The target is a bacterial response regulatory domain-containing protein.

Target sequence: MAAILVVDDEPEIVTLLRFVLEQDGHAVASAVHGMDALEKLGIEPPDPARALPNLIVLDIMMPVMDGYQLNMRLQSHPRTKEIPILVLTAKGQKMRDLFEMAPNVAAYVQKPFDPKMLRELISGILTSRKDKNG

Starting nanobody (numbered sequentially, not by an antibody scheme): QVQLQESGGGLVQAGGSLRLSCVASGRIFDDDFFVWFRQAPGKERKFVAAIRGERTVYAESVKGRFTISRDNAKNTVHLQMNSLKPEDTAVYYCHSVGKDRPGDYWGKGTQVTVSS

Predicted structure:
Amino acid sequence: MAAILVVDDEPEIVTLLRFVLEQDGHAVASAVHGMDALEKLGIEPPDPARALPNLIVLDIMMPVMDGYQLNMRLQSHPRTKEIPILVLTAKGQKMRDLFEMAPNVAAYVQKPFDPKMLRELISGILTSRKDKNG
Amino acid sequence: QVQLQESGGGLVQAGGSLRLSCVASGRIFDDDFFVWFRQAPGKERKFVAAIRGERTVYAESVKGRFTISRDNAKNTVHLQMNSLKPEDTAVYYCHSVGKDRPGDYWGKGTQVTVSS
């Protein structure tokens, strides 16, 4: 079980991701854009007591610079820099290589996606983070 | 407070070359992430090139013409721009993320103008 934050302004995508991820017992929260995400993470305004997710699913279908800027903020901040990011995007490869260079980007996934593949990918990301907890 | 300063812009004929520099006010490390963006008037900033360690990534429009490099001893990242085209005309910005460079620190930009 993990806490997952989905950053996506399309309510049908959020609904699908919640349905898919809750099947594996994950707790899913959502944010509609980058500033909403920063507030929910307690980054702006600062709230160091705010609980952090174990994974962020970041849809860059919003203006690409907003997704880039959010990702850069997250990997520069001491509270969020270790949180893995799964990038979710539409067809096409506009900034894939740039996002995949970021240390916190664990995967880059194109929509439409296979729900089974997405669940397995997320499970693998979360397991590799906690592989020594046994 | 970390600051980035770009230099090396100017006016050049199509087919020419320029070398941009981005100097960081603090120490840079191999795993620091440096990105060049450019912004033409009235347009959004667009990705140009990025470097982290020995890994480099380029926008398709500049592959084969531009080379990004890093000199950690001088706290500097360079963008060598060859075979310049009028479409490369823009203000070029440097952005960095790393252990000692948190947040959204951007340089003030350097103007590149390519005349036909």

All structures and binding changes here are computational predictions, not measurements.

## Trial 1: R55->L

R55->L swaps a long, charged side chain in the binder's CDR2 for a hydrophobic one. The starting design, our first baseline, has no reliable pose, so we can't say what R55 touches. The variant's predicted affinity is lower than the baseline's. It has no reliable pose either, leaving no contacts to explain the drop.

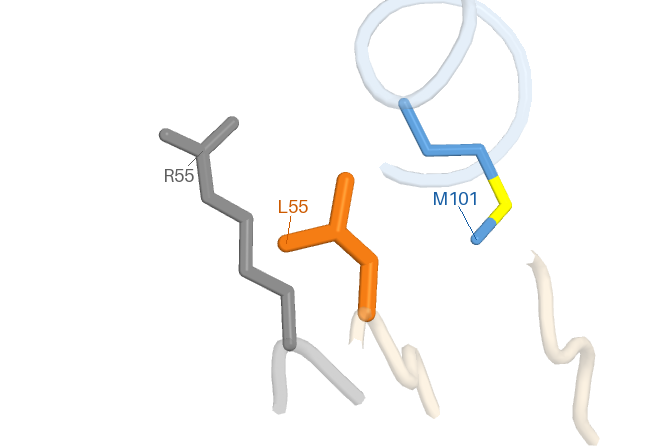
R55->L near target M101, with the old side chain gray, the new one orange and target residues blue. Each close-up shows one of several predicted models, with close polar atoms joined by dashes; the text follows the consensus of the predictions, so the two can differ.

## Trial 2: V35->T

V35->T keeps the branched shape of this CDR1 residue but trades a methyl for a hydroxyl. Its original contacts are likewise unknown. Carrying threonine, the binder is expected to attach less firmly. The pose stays uncertain, so a cost from added polarity is only a guess.

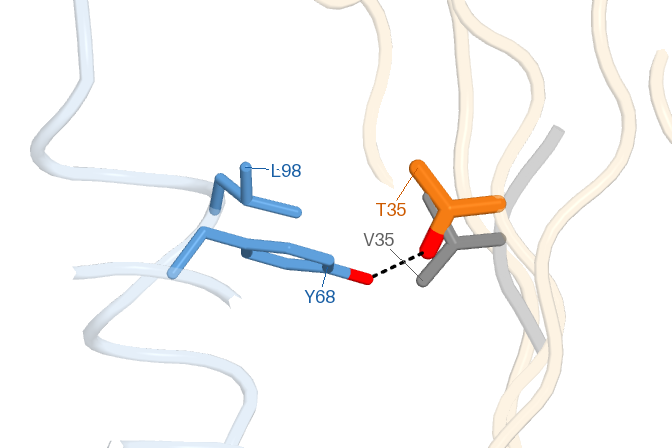
V35->T with target Y68 and L98.

## Trial 3: F33->M, I51->G, T56->S, D104->E

This trial combines F33->M in CDR1, I51->G and T56->S in CDR2, and D104->E in CDR3, all without known contacts beforehand. The predicted result is enhanced binding, and all four mutations enter the baseline.

We now have a pose to read. Binder M33 packs against target M101, which G51 and S56 also graze, and binder E104 forms a salt bridge with target R73. Flexible methionine may fit the surface better than a rigid ring, the smaller CDR2 residues may let the loop settle, and glutamate reaches farther than aspartate. Since they arrive together, none can take individual credit.

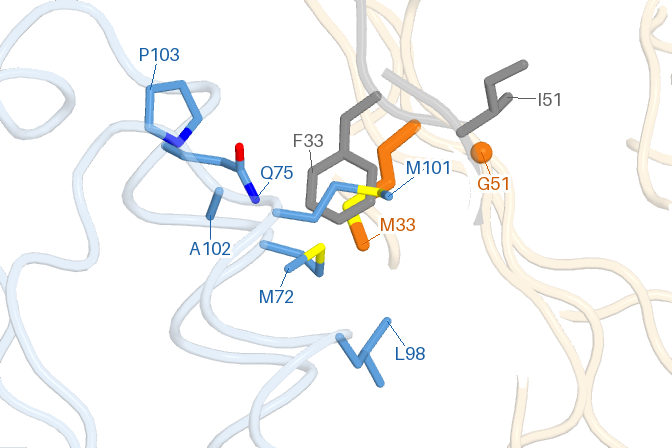
F33->M and I51->G with target M72, Q75, L98, M101, A102 and P103.

## Trial 4: P102->Q

Binder P102 in CDR3 lightly touches target S76. After P102->Q, the binder shows a computed loss in affinity relative to the baseline. The variant can't be placed with confidence. Proline restricts the backbone, so it may matter more for the loop's shape than for that light contact.

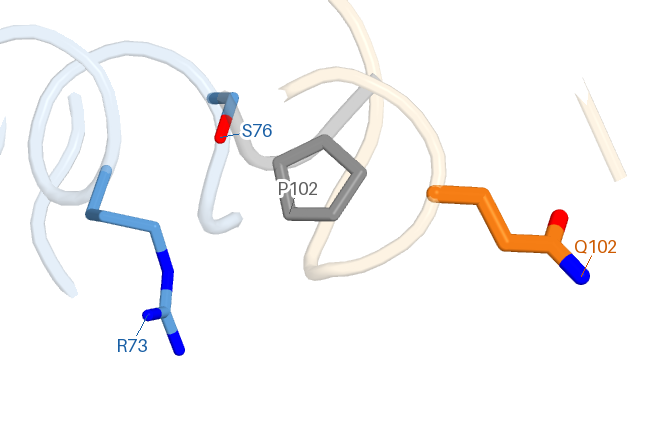
P102->Q laid onto the earlier design's pose, with target R73 and S76.

## Trial 5: A50->G

A50->G removes a CDR2 methyl group, at a residue that brushes target L98 and M101. Predicted affinity is about the same as the baseline's, and the mutation is not kept. G50 still grazes target M101 but no longer L98, suggesting that the methyl adds little in this setting.

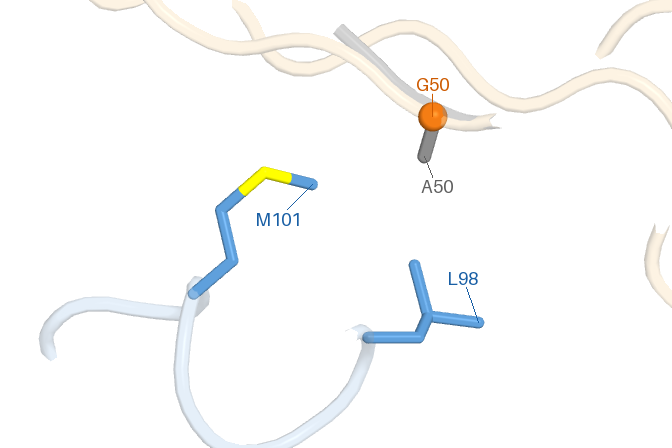
A50->G with target L98 and M101.

## Trial 6: S96->T

S96->T adds a methyl to a CDR3 residue that has no consistent contact with the target. The binder is modelled as attaching with roughly equal firmness, so the baseline keeps serine. T96 makes no consistent contact either, which probably explains why this conservative swap goes unnoticed.

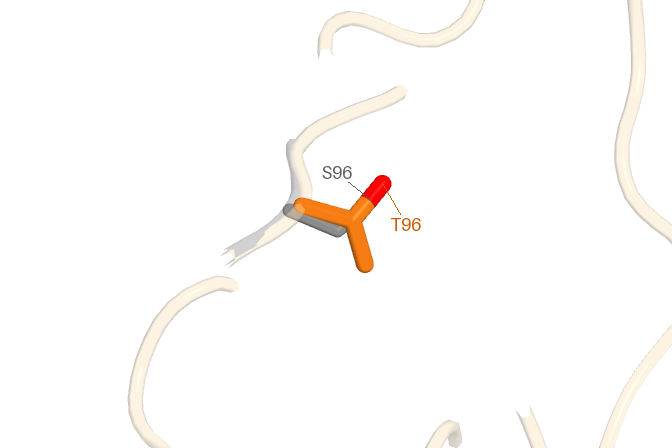
S96->T with the old binder laid onto the new pose, and no target residue close enough to draw.

## Trial 7: A50->I, R52->K, S56->E, P102->L

Here A50->I, R52->K and S56->E in CDR2 come with P102->L in CDR3. In the baseline, R52 packs against target M101 and P103. The others touch lightly: A50 at target L98 and M101, S56 at M101, and P102 at S76.

What follows is a large predicted impairment of binding, with no dependable pose. Crowding at binder position 50, a new charge at 56, and the loss of arginine or proline are all plausible causes, and this trial can't separate them.

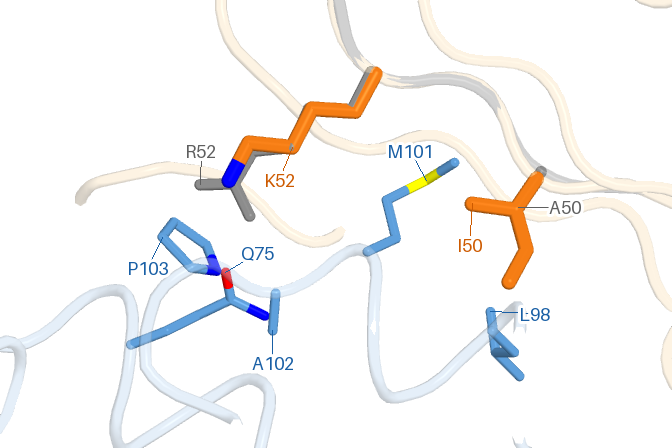
R52->K and A50->I laid onto the earlier design's pose, with target Q75, L98, M101, A102 and P103.

## Trial 8: G103->K

Binder G103 sits in CDR3 without a lasting target contact. After G103->K, the binder is predicted to lose affinity, and its placement becomes uncertain. No lost contact accounts for this. The loop may need glycine's backbone freedom, or lysine may be unwelcome near the positively charged target R73.

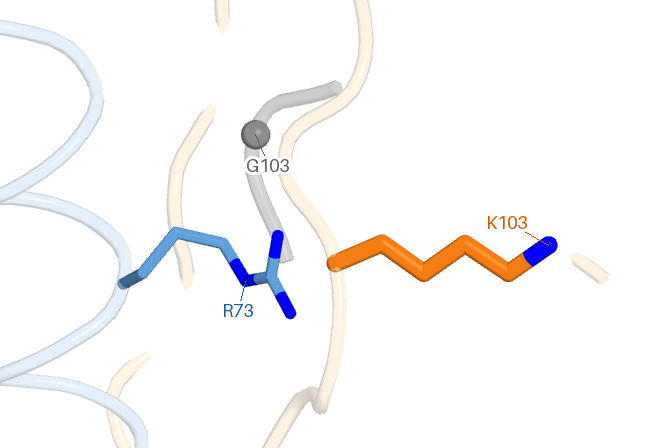
G103->K laid onto the earlier design's pose, with target R73.

## Trial 9: V35->I

V35->I enlarges a side chain that, in the current baseline, packs against target Y68 and L98. The variant's computed affinity is far lower, and no clear pose emerges.

Isoleucine is hydrophobic like valine, so the likely problem is room for the extra carbon. Together with the threonine result on the starting design, this suggests a position that needs both valine's size and its nonpolar surface.

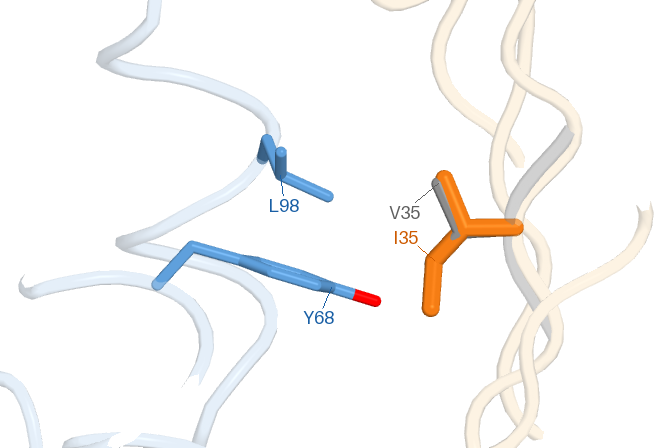
V35->I laid onto the earlier design's pose, with target Y68 and L98.

## Trial 10: R55->Q, V97->I, R101->F, G103->H

R55->Q in CDR2 is combined with V97->I, R101->F and G103->H in CDR3. Binder R55 lies against target M101, V97 packs on target M72 and Q75, R101 skims target S76, and G103 has no regular partner.

Carrying these mutations, the binder is expected to hold the target less firmly. Without a trustworthy pose, blame is hard to assign, though added bulk at 97 and another replacement of G103 are both candidates.

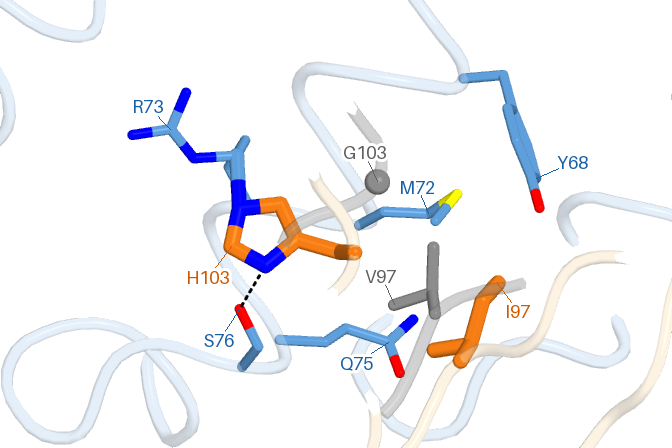
V97->I and G103->H with target Y68, M72, R73, Q75 and S76.

## Trial 11: R55->Y

R55->Y puts an aromatic ring where the binder's arginine rests on target M101. The modelled effect is impaired binding, and the pose is no longer well defined. Aromatic rings often pair well with methionine, but this spot may prefer arginine's flexible reach or its charge, with target D97 and E100 in the same region.

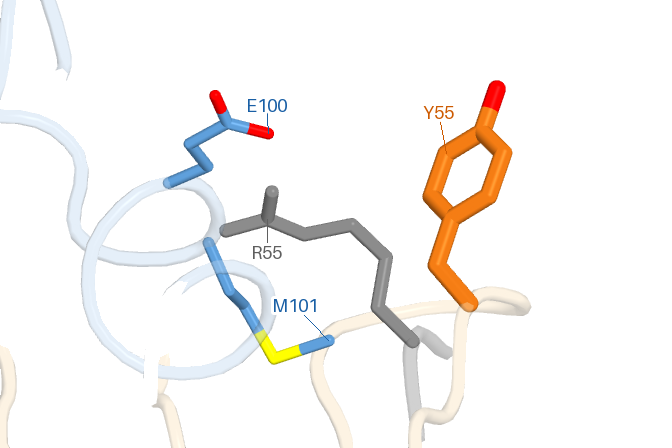
R55->Y with target E100 and M101.

## Trial 12: R52->K

R52->K is now tested alone, keeping the positive charge of the residue that packs against target M101 and P103. The binder shows a large predicted loss in affinity and has no convincing pose.

This mutation would therefore be enough to account for trial 7, although it doesn't clear the others there. Charge alone seems insufficient. Arginine's flat guanidinium group offers a packing surface and hydrogen-bond geometry that lysine can't reproduce.

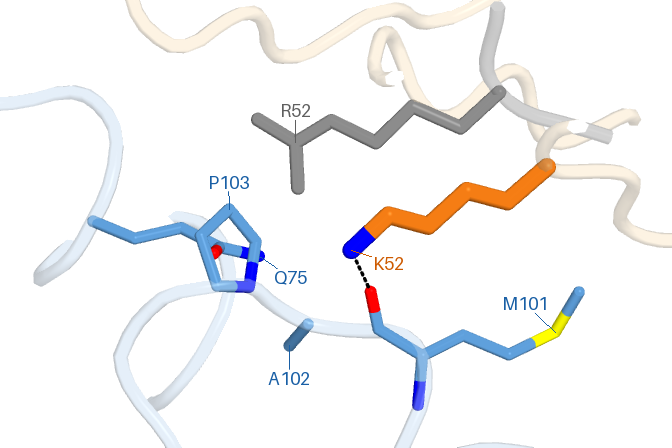
R52->K with target Q75, M101, A102 and P103.

## Trial 13: R55->F

R55->F tries a ring without tyrosine's hydroxyl at the binder's contact with target M101. Predicted affinity is lower than the baseline's, and the pose is unresolved. So the hydroxyl is probably not what hurts in trial 11. Leucine, glutamine (in combination), tyrosine and phenylalanine all lack arginine's charge and long, flexible chain, and either could matter.

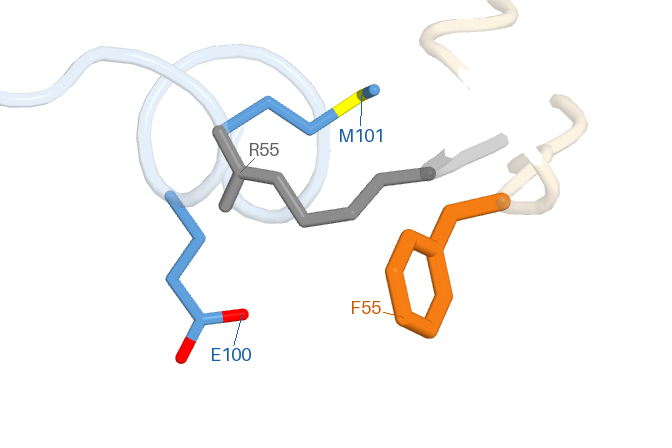
R55->F with target E100 and M101.

## Trial 14: G51->Y

G51->Y places a large side chain at a CDR2 position that only just reaches target M101. With tyrosine, the binder is computed to attach less firmly, and it can't be positioned reliably. The ring may crowd the loop, or the backbone may need glycine here. Either would fit the earlier gain from a set that removes isoleucine at this position.

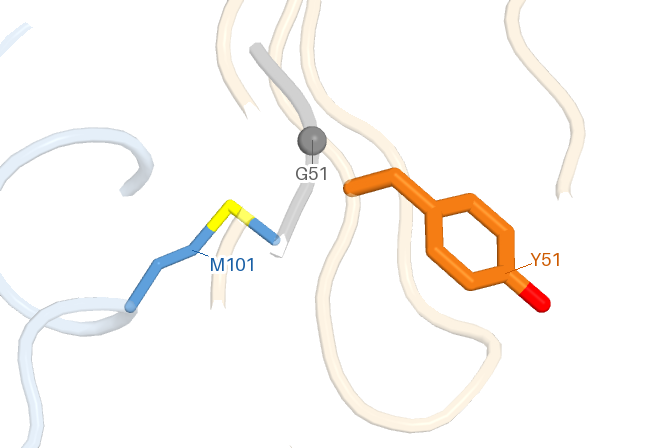
G51->Y with target M101.

## Trial 15: R52->W, V97->T, G98->L, R101->H

R52->W in CDR2 comes with V97->T, G98->L and R101->H in CDR3. Binder R52 packs against target M101 and P103, and V97 against target M72 and Q75. Binder R101 brushes target S76, while G98 makes no stable contact.

Predicted binding is severely impaired, and no firm pose remains. Losing R52 is an obvious suspect given the lysine result, but a polar group at 97 or a bulky one at 98 could contribute.

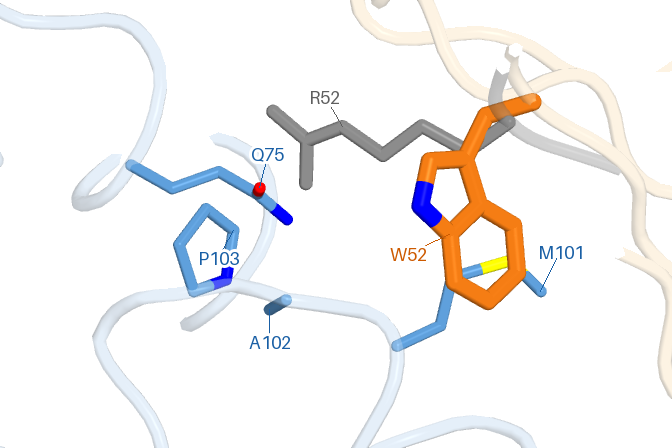
R52->W laid onto the earlier design's pose, with target Q75, M101, A102 and P103.

## Trial 16: R52->M, V97->P, R101->F, G103->D

The mutations are R52->M, V97->P, R101->F and G103->D. They replace the binder residues packing on target M101 and P103 (R52) and on M72 and Q75 (V97), along with R101, which grazes target S76, and the uncontacted G103.

Afterward, the binder shows a computed loss in affinity, with an uncertain pose. The loss is smaller than for R52->K alone, so methionine may mimic arginine's packing somewhat better, but the accompanying mutations leave that open.

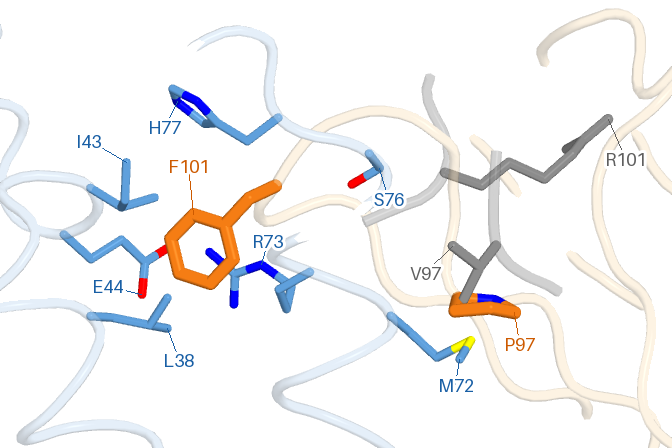
R101->F and V97->P laid onto the earlier design's pose, with target L38, I43, E44, M72, R73, S76 and H77.

## Trial 17: K99->R

K99->R keeps the charge of a CDR3 residue that has no persistent target contact. The variant's predicted affinity is far higher, and it becomes the baseline.

Binder R99 now packs against target P103. Farther along the loop, binder P102 gains packing on target P78, and binder G103 forms a backbone-to-backbone hydrogen bond with target S76. The guanidinium group probably gives CDR3 an anchor that helps the rest of the loop settle onto the target.

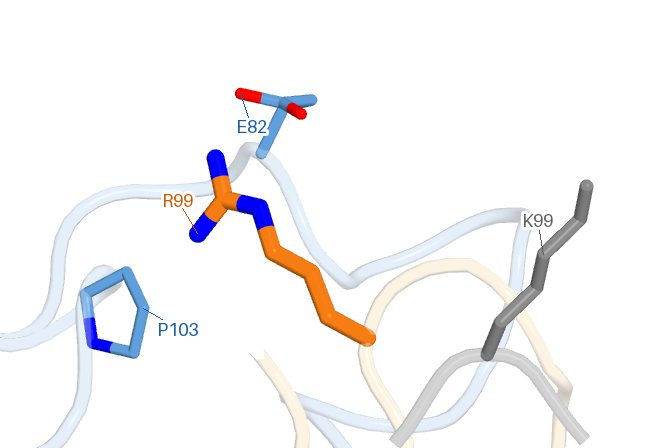
K99->R with the old binder laid onto the new pose, and target E82 and P103.

## Trial 18: A50->G

A50->G returns, this time with R99 in place. As before, the alanine lightly touches target L98 and M101. Carrying glycine, the binder is predicted to attach more firmly, and the mutation is kept.

G50 only grazes target M101, so its contacts don't explain the gain. Perhaps a little extra room or flexibility helps once CDR3 is anchored. A mutation that is neutral in one background can matter in another.

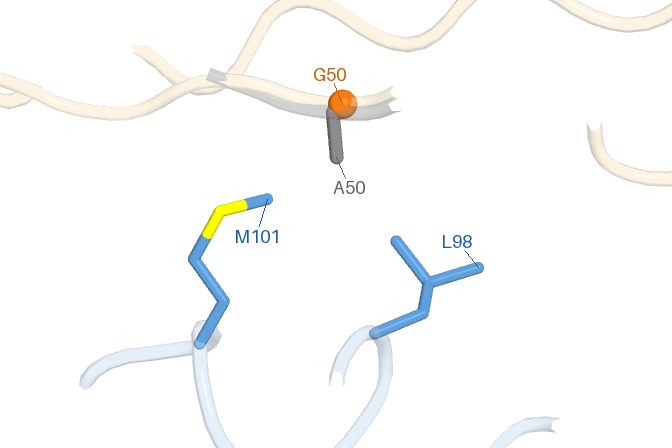
A50->G in the R99 background, with target L98 and M101.

## The best design and what the target wants

The best design carries F33->M, A50->G, I51->G, T56->S, K99->R and D104->E. Its predicted binding is far better than the starting design's, and its interface is modelled with confidence.

Final sequence: QVQLQESGGGLVQAGGSLRLSCVASGRIFDDDMFVWFRQAPGKERKFVAGGRGERSVYAESVKGRFTISRDNAKNTVHLQMNSLKPEDTAVYYCHSVGRDRPGEYWGKGTQVTVSS

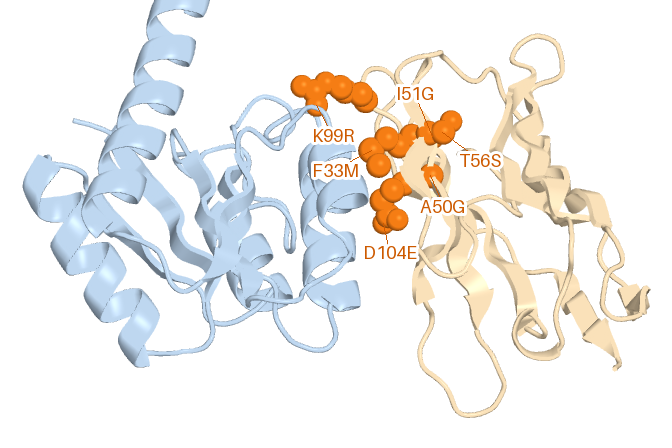
The final complex, with the target pale blue, the binder pale orange and side chains that differ from the start as orange spheres.

The predictions favor close-fitting nonpolar side chains over the target's methionine-rich helical surface. Binder M33 covers target M72, M101 and A102, with V35 on L98, V57 on D97 and M101, and V97 on M72. The framework joins in, with binder F37 and W106 on target M65 and Y68, and F47 on M95 and L98. Binder H95 and W106 add hydrogen bonds to target Y68 and Q69, respectively. Several of these positions are never varied, so their value is inferred from the structure.

Arginine is favored at binder positions 52, 55 and 99. R52 packs on target M101 and P103 and hydrogen-bonds to the M101 backbone, while R55 also rests on M101. In the final model, R99 packs on target K81 and P103, hydrogen-bonds to K81 and forms a salt bridge with E82.

The rest of CDR3 supplies complementary charge and shape. Binder D100 pairs with target K81, and E104 hydrogen-bonds to target Q69 and packs on R73. Binder P102 and G103 fit against target P78 and S76.

Overall, the predictions favor glycine at binder positions 50, 51 and 103, proline at 102 and valine at 35. They argue against bulk at 51, a larger or more polar residue at 35, aromatic rings at 55, and treating lysine as a stand-in for arginine at 52 or 99.